Target: small ribosomal subunit protein bS20c from Bacillariophyta.

Target sequence: MANSKSAVKRIRINKRNRLQNRFYKSSVKTLSKMFLKRLDEYKISQNPNDKFKAQILLSTLYSLIDKACKKNVFPKNQAARKKSQLALKLKNT

Starting minibinder: DDDDDDDDDDDDDDDDDDDDDDRRILYKIISILANAFVNRQMYRRRGDDGNPDGADRALEQAIDYARGYVKKKGVSDEVQEKVERYFDFFLD

Predicted starting complex, target first:
């Protein structure tokens, strides 16, 4: 009885964690693609508004990656690396 | 390359069930929401907007549009849940 109840709780937590991990990883991937696409558009247009929009997307990515790190989706080192790589791409544009 | 320390990309395999239409729907939804969110953040940072309610309404309208678009496309429950999480994320 106690092992059965504990096993049910563990199964439910594991399913929630898998769905949460999928969400954060997919969202970081998708927003990163949007950020890079916005940077490529800025390279062509040279419109300051496009660069500013990319900066806001980077800020959104930082927040999303930090939330994912807080939820243990990304290790702290991986989260810092992802943020640094994205920031470098903006700086080089 | 700088790839080496963390090779835990196998969790990304979960979108194997996403077909091309579901990926296009999700990308479109997040693009609409991200653009509306970006515009709201631009107005909030600049502080020169004479109509701050307009930027907040535009985000709400983008969410309403996205909700209707997803319903019209008839997406899976998993995709629907992902879309609702995007709404929560951008609304905070």

All structures and binding effects described here were computed, not measured.

The first variant combined V38I, Y86T and F89M. Binder V38 lay against target K53, I56 and L57; Y86 rested on target F23 and hydrogen-bonded to S27; F89 covered target T60, L64 and K67. The variant was predicted to engage the target about as tightly as the starting baseline, which was kept. In a shifted pose, I38 retained its partners, T86 only grazed F23 and M89 held just L64. Gains and losses may have cancelled.

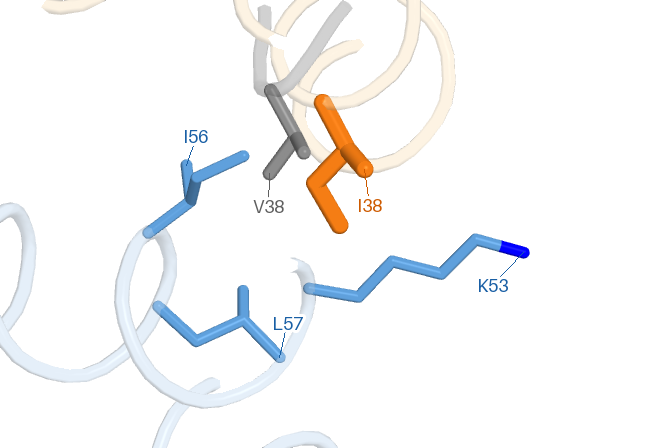
V38I beside target K53, I56 and L57, with the old side chain gray, the new one orange and target residues blue. Only one of the repeated predictions is pictured each time, with dashes for its possible hydrogen bonds; only those that persist from model to model count as bonds in the text.

D92Q replaced the binder's last residue, which had no lasting target contact. With it in place, predicted binding stayed about level. The pose moved, Q92 brushed target K67, and binder D12 lost its salt bridge to target K29. The swap was dropped.

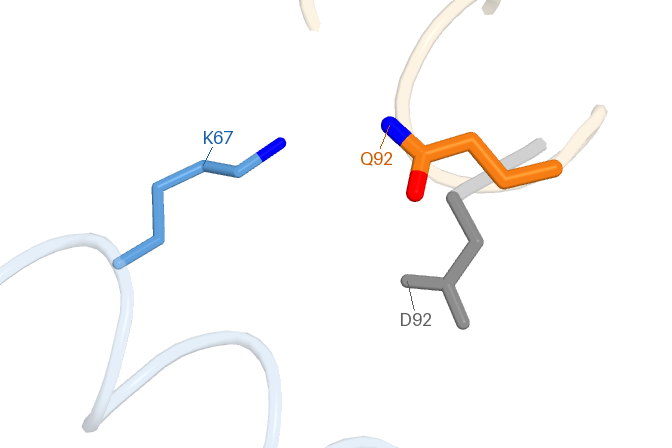
D92Q near target K67, with the old binder laid onto the new pose.

E78D and F89K altered helix 3, where binder E78 was free of the target and F89 met target T60, L64 and K67. The pair made for a worse predicted binder, with no reliable pose. A lysine beside target L64 and K67 plausibly traded hydrophobic contact for repulsion, though neither swap was tested alone.

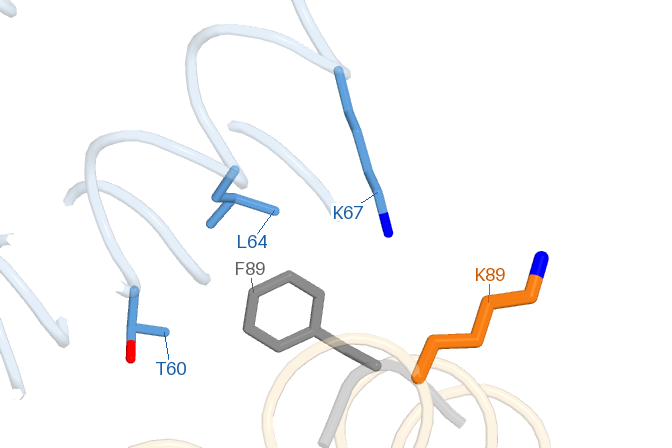
F89K with target T60, L64 and K67.

S31Y and N35D changed helix 1 residues that skimmed target M34 and R38, respectively. Computed affinity roughly matched the baseline. Y31 settled against M34 and D35 formed a salt bridge with R38, but these reasonable pairings brought no clear gain and were not kept.

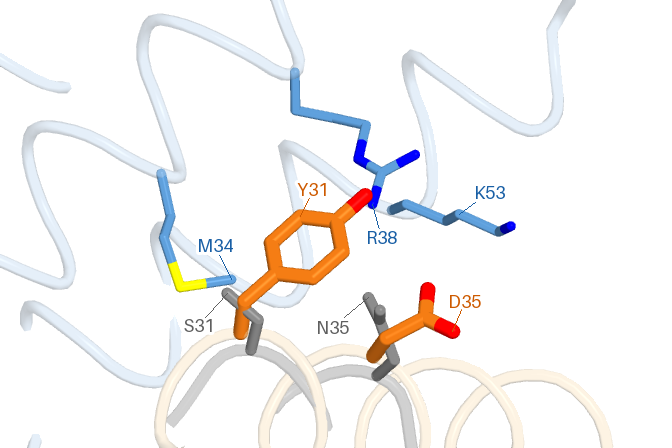
S31Y and N35D with target M34, R38 and K53.

D6I and D12E fell in the binder's acidic N-terminal loop, where D6 was unengaged and D12 paired with target K29. Predicted binding was essentially unaffected. The pose shifted, I6 leaned on target K89 and E12 lost the salt bridge, perhaps an even trade. The baseline stood.

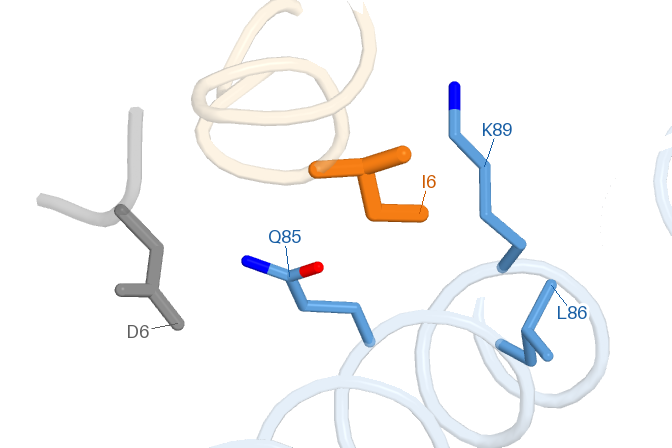
D6I near target Q85, L86 and K89, with the old binder laid onto the new pose.

D6S and N35V replaced that same unengaged aspartate and the asparagine bordering target R38. The binder bearing them was predicted to engage the target less tightly than the baseline. Its placement was uncertain, so contacts could not explain the decline.

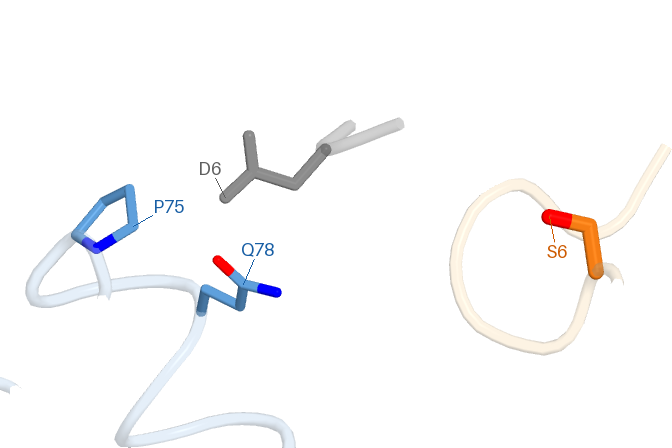
D6S near target P75 and Q78, with the variant laid onto the earlier design's pose.

D14A removed a loop charge with no stable partner, while I30T changed a helix 1 residue lying on target T30 and L31. With both in place, predicted binding rose, giving a new baseline. A14 stayed unengaged and the threonine kept both neighbours. The pose shifted, however, so that binder D22 formed a salt bridge with target R22 and binder K82 reached target Q20. That repositioning may have supplied the gain.

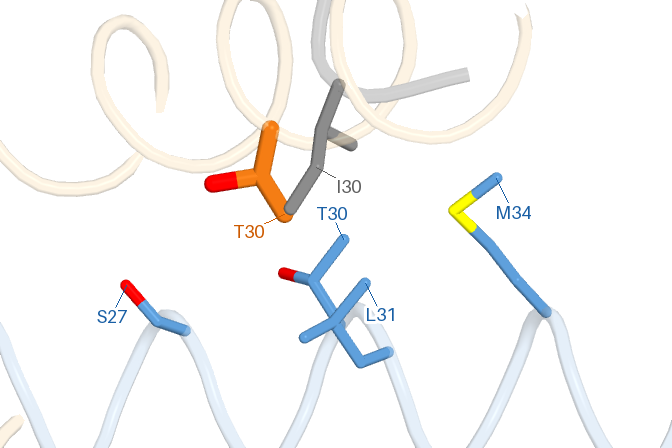
I30T with target S27, T30, L31 and M34.

S31D and F89H came next. Binder S31 grazed target T30 and M34, and F89 now spanned target T60, S63, L64 and K67. The swaps made for a far worse predicted binder that could not be placed reliably. Histidine may have been too polar for the L64 patch, echoing F89K, but the aspartate near M34 could also have contributed.

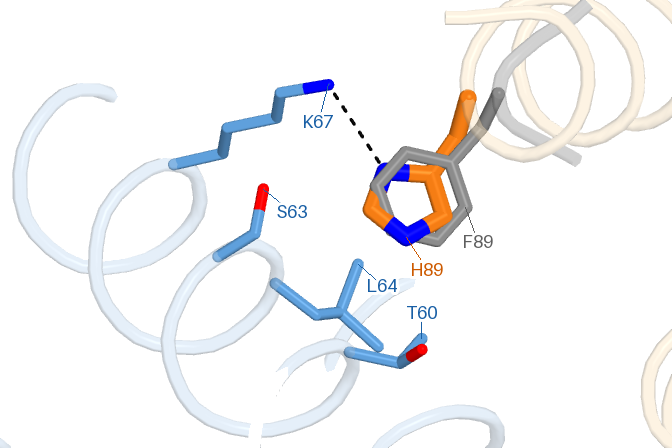
F89H with target T60, S63, L64 and K67.

L26F and R45H altered helix 1, where L26 touched target F23 and R45 touched target F52. Computed affinity increased, and this variant became the baseline. In an adjusted pose, F26 spread across target L19, R22, F23 and S26, while H45 stayed on F52. The broader aromatic contact was a plausible cause, although histidine also removed a positive charge facing a basic target.

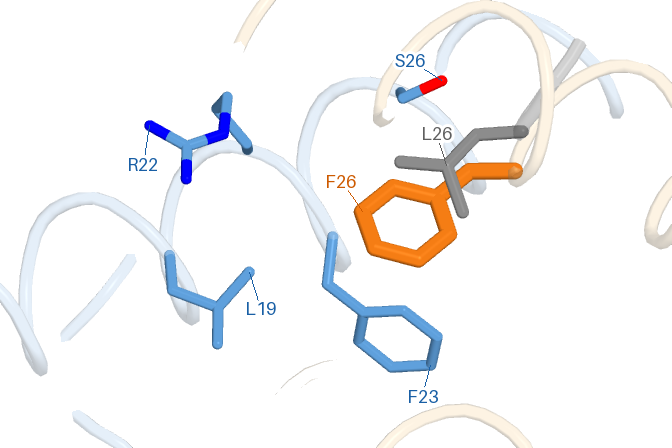
L26F with target L19, R22, F23 and S26.

V38I returned alone, at the binder position contacting target K53, I56 and L57. Predicted binding improved, and the swap joined the baseline. The partners were unchanged, so the extra carbon probably filled this largely hydrophobic site more snugly. In the first variant, the accompanying swaps or the different background may have hidden that benefit.

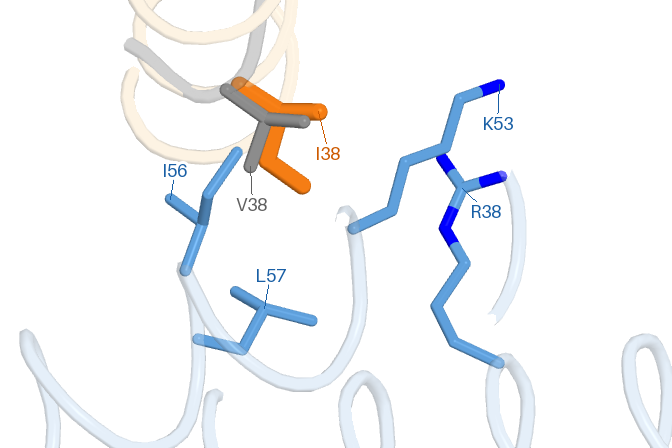
V38I with target R38, K53, I56 and L57.

D22W was paired with E78D. Binder D22 held the salt bridge to target R22, and E78 lightly touched target R12, R16 and L19. This binder was predicted to engage the target far less tightly than the baseline, and no dependable pose emerged. Replacing the bridging carboxylate with a bulky neutral ring seemed the likelier cause.

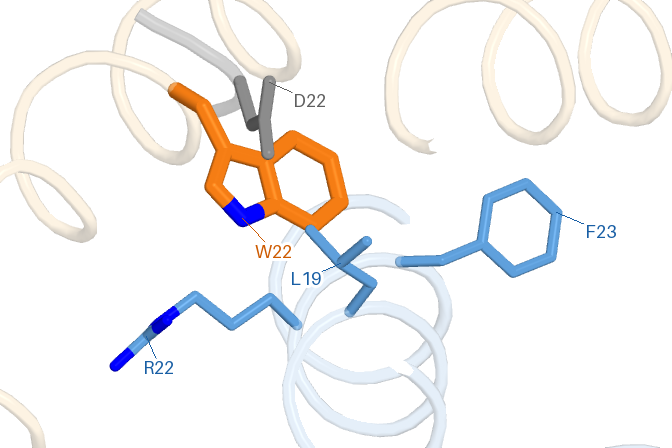
D22W with target L19, R22 and F23.

D2I and D5L replaced two unengaged loop aspartates, and E78D again shortened the glutamate near target R12, R16 and L19. With these in place, predicted binding rose, and all three were carried forward. I2 lay against target K33 and L36, L5 met target L36 and Q85, and D78 only brushed L19. The loop had probably gained a hydrophobic anchor. E78D was evidently tolerable here, which pointed further toward D22W in the preceding variant.

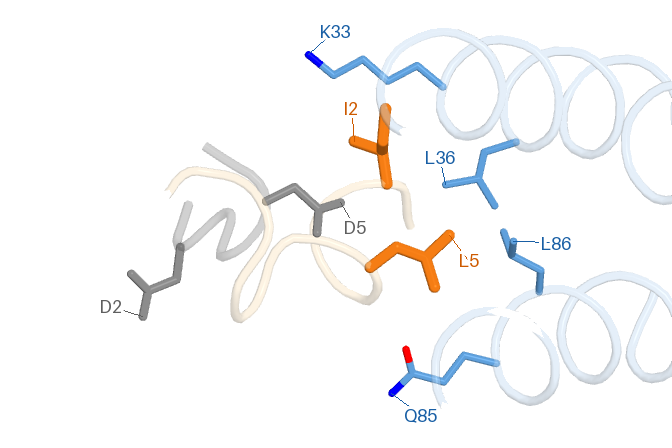
D5L and D2I with target K33, L36, Q85 and L86, with the old binder laid onto the new pose.

D15L, F37R and R85M were tried together. Binder D15 and R85 had no persistent partners, while F37 rested on target I56. The combination made for a far worse predicted binder. R37 hydrogen-bonded to target T60, M85 reached target Q20 and F23, and the shifted pose offered new salt bridges. These apparently did not repay the loss of F37 on I56, binder D22 and R23 on target R22, and binder F26 on target L19.

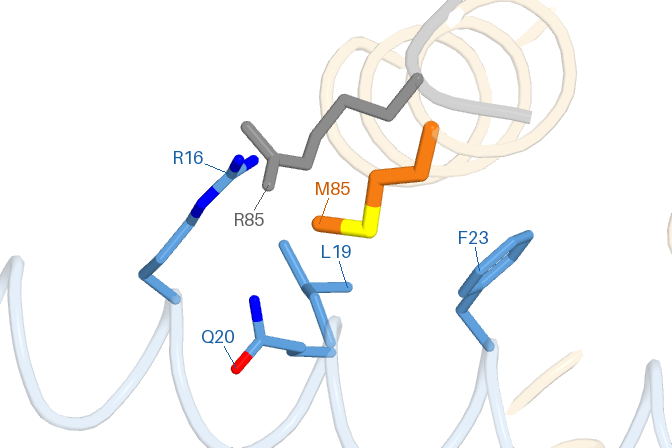
R85M with target R16, L19, Q20 and F23, with the old binder laid onto the new pose.

D15L was then combined with D18F, which replaced another unengaged aspartate, this one in helix 1. Computed affinity dropped far below the baseline. F18 lay on target R22, while binder D22 and R23 lost that arginine and F26 lost target L19. The ring may have crowded out better partners, despite a new salt bridge from binder D78 to target K15.

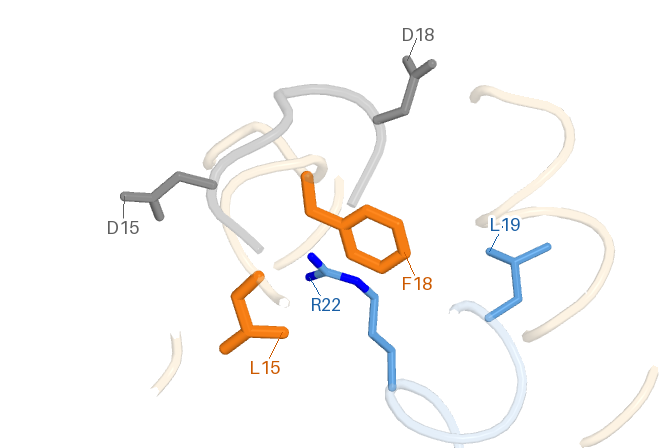
D18F and D15L with target L19 and R22.

D15L alone tested that free loop position. Predicted binding was about the same, and the baseline stayed. L15 grazed target K15, and binder L5 slipped off target Q85. The two preceding declines therefore probably depended on the accompanying swaps.

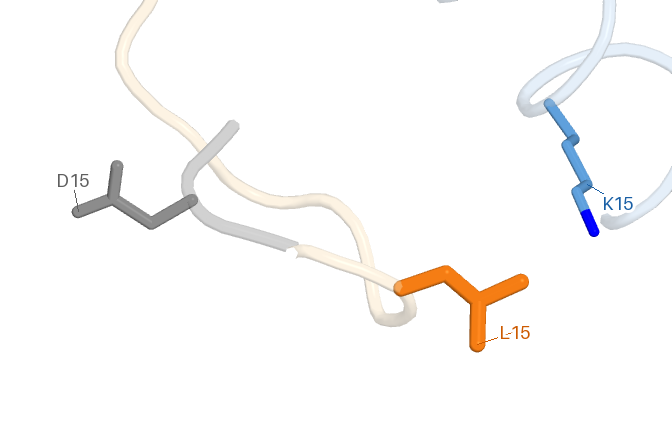
D15L near target K15, with the old binder laid onto the new pose.

D16R and Y86A changed a loop aspartate that skimmed target R18 and the tyrosine bound to target F23 and S27. The binder bearing them was predicted to engage the target far less tightly than the baseline. R16 found no partner, A86 scarcely reached F23, and binder D78 took over target R22 as D22 and R23 let go. Binder F26 also lost target L19. Both the missing ring and the charge reversal were suspects, and since the variant with Y86T had held level, the tyrosine's loss alone was not an established cause.

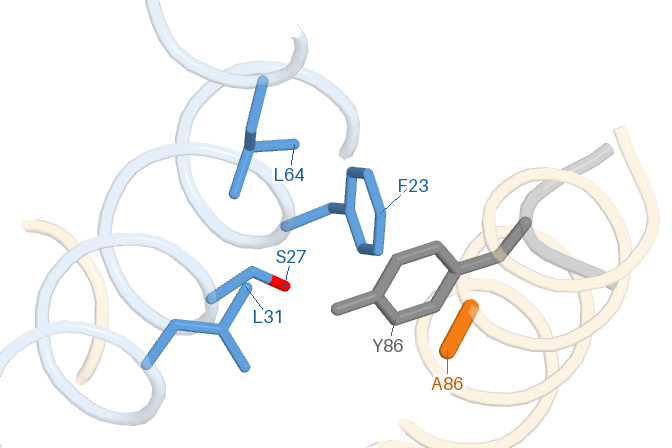
Y86A with target F23, S27, L31 and L64.

The best design carried D2I, D5L, D14A, L26F, I30T, V38I, R45H and E78D. It was predicted to bind far better than the start, with a confidently modelled interface.

Final sequence: DIDDLDDDDDDDDADDDDDDDDRRIFYKITSILANAFINRQMYRHRGDDGNPDGADRALEQAIDYARGYVKKKGVSDDVQEKVERYFDFFLD

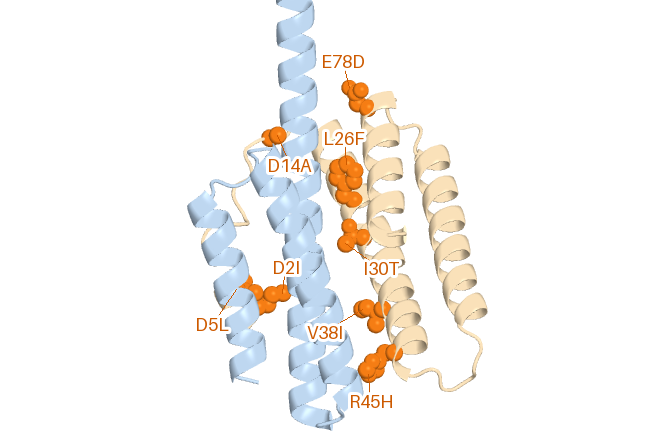
The final complex, with the target pale blue, the binder pale orange and side chains that differ from the start as orange spheres.

The predictions favored hydrophobic coverage of the target's helices, bordered by acidic residues. On binder helix 1, that meant an aromatic at 26 for target L19 and F23, small A34 against target M34, and F37, I38 and M42 around target I56, with isoleucine preferred to valine at 38. On helix 3, the favored designs kept Y86 on target F23 and S27, and F89 on target T60 and L64. In the loop, they placed aliphatic residues at 2 and 5 against target L36, while D7 and D8 paired with target R81 and K82.

Binder D22 appeared especially worth preserving, since several steep predicted declines coincided with the loss of its salt bridge to target R22. The predictions also argued against bulky rings at binder 18 or 22, lysine or histidine at 89, and added arginines facing this basic target, although each was tested only alongside other swaps.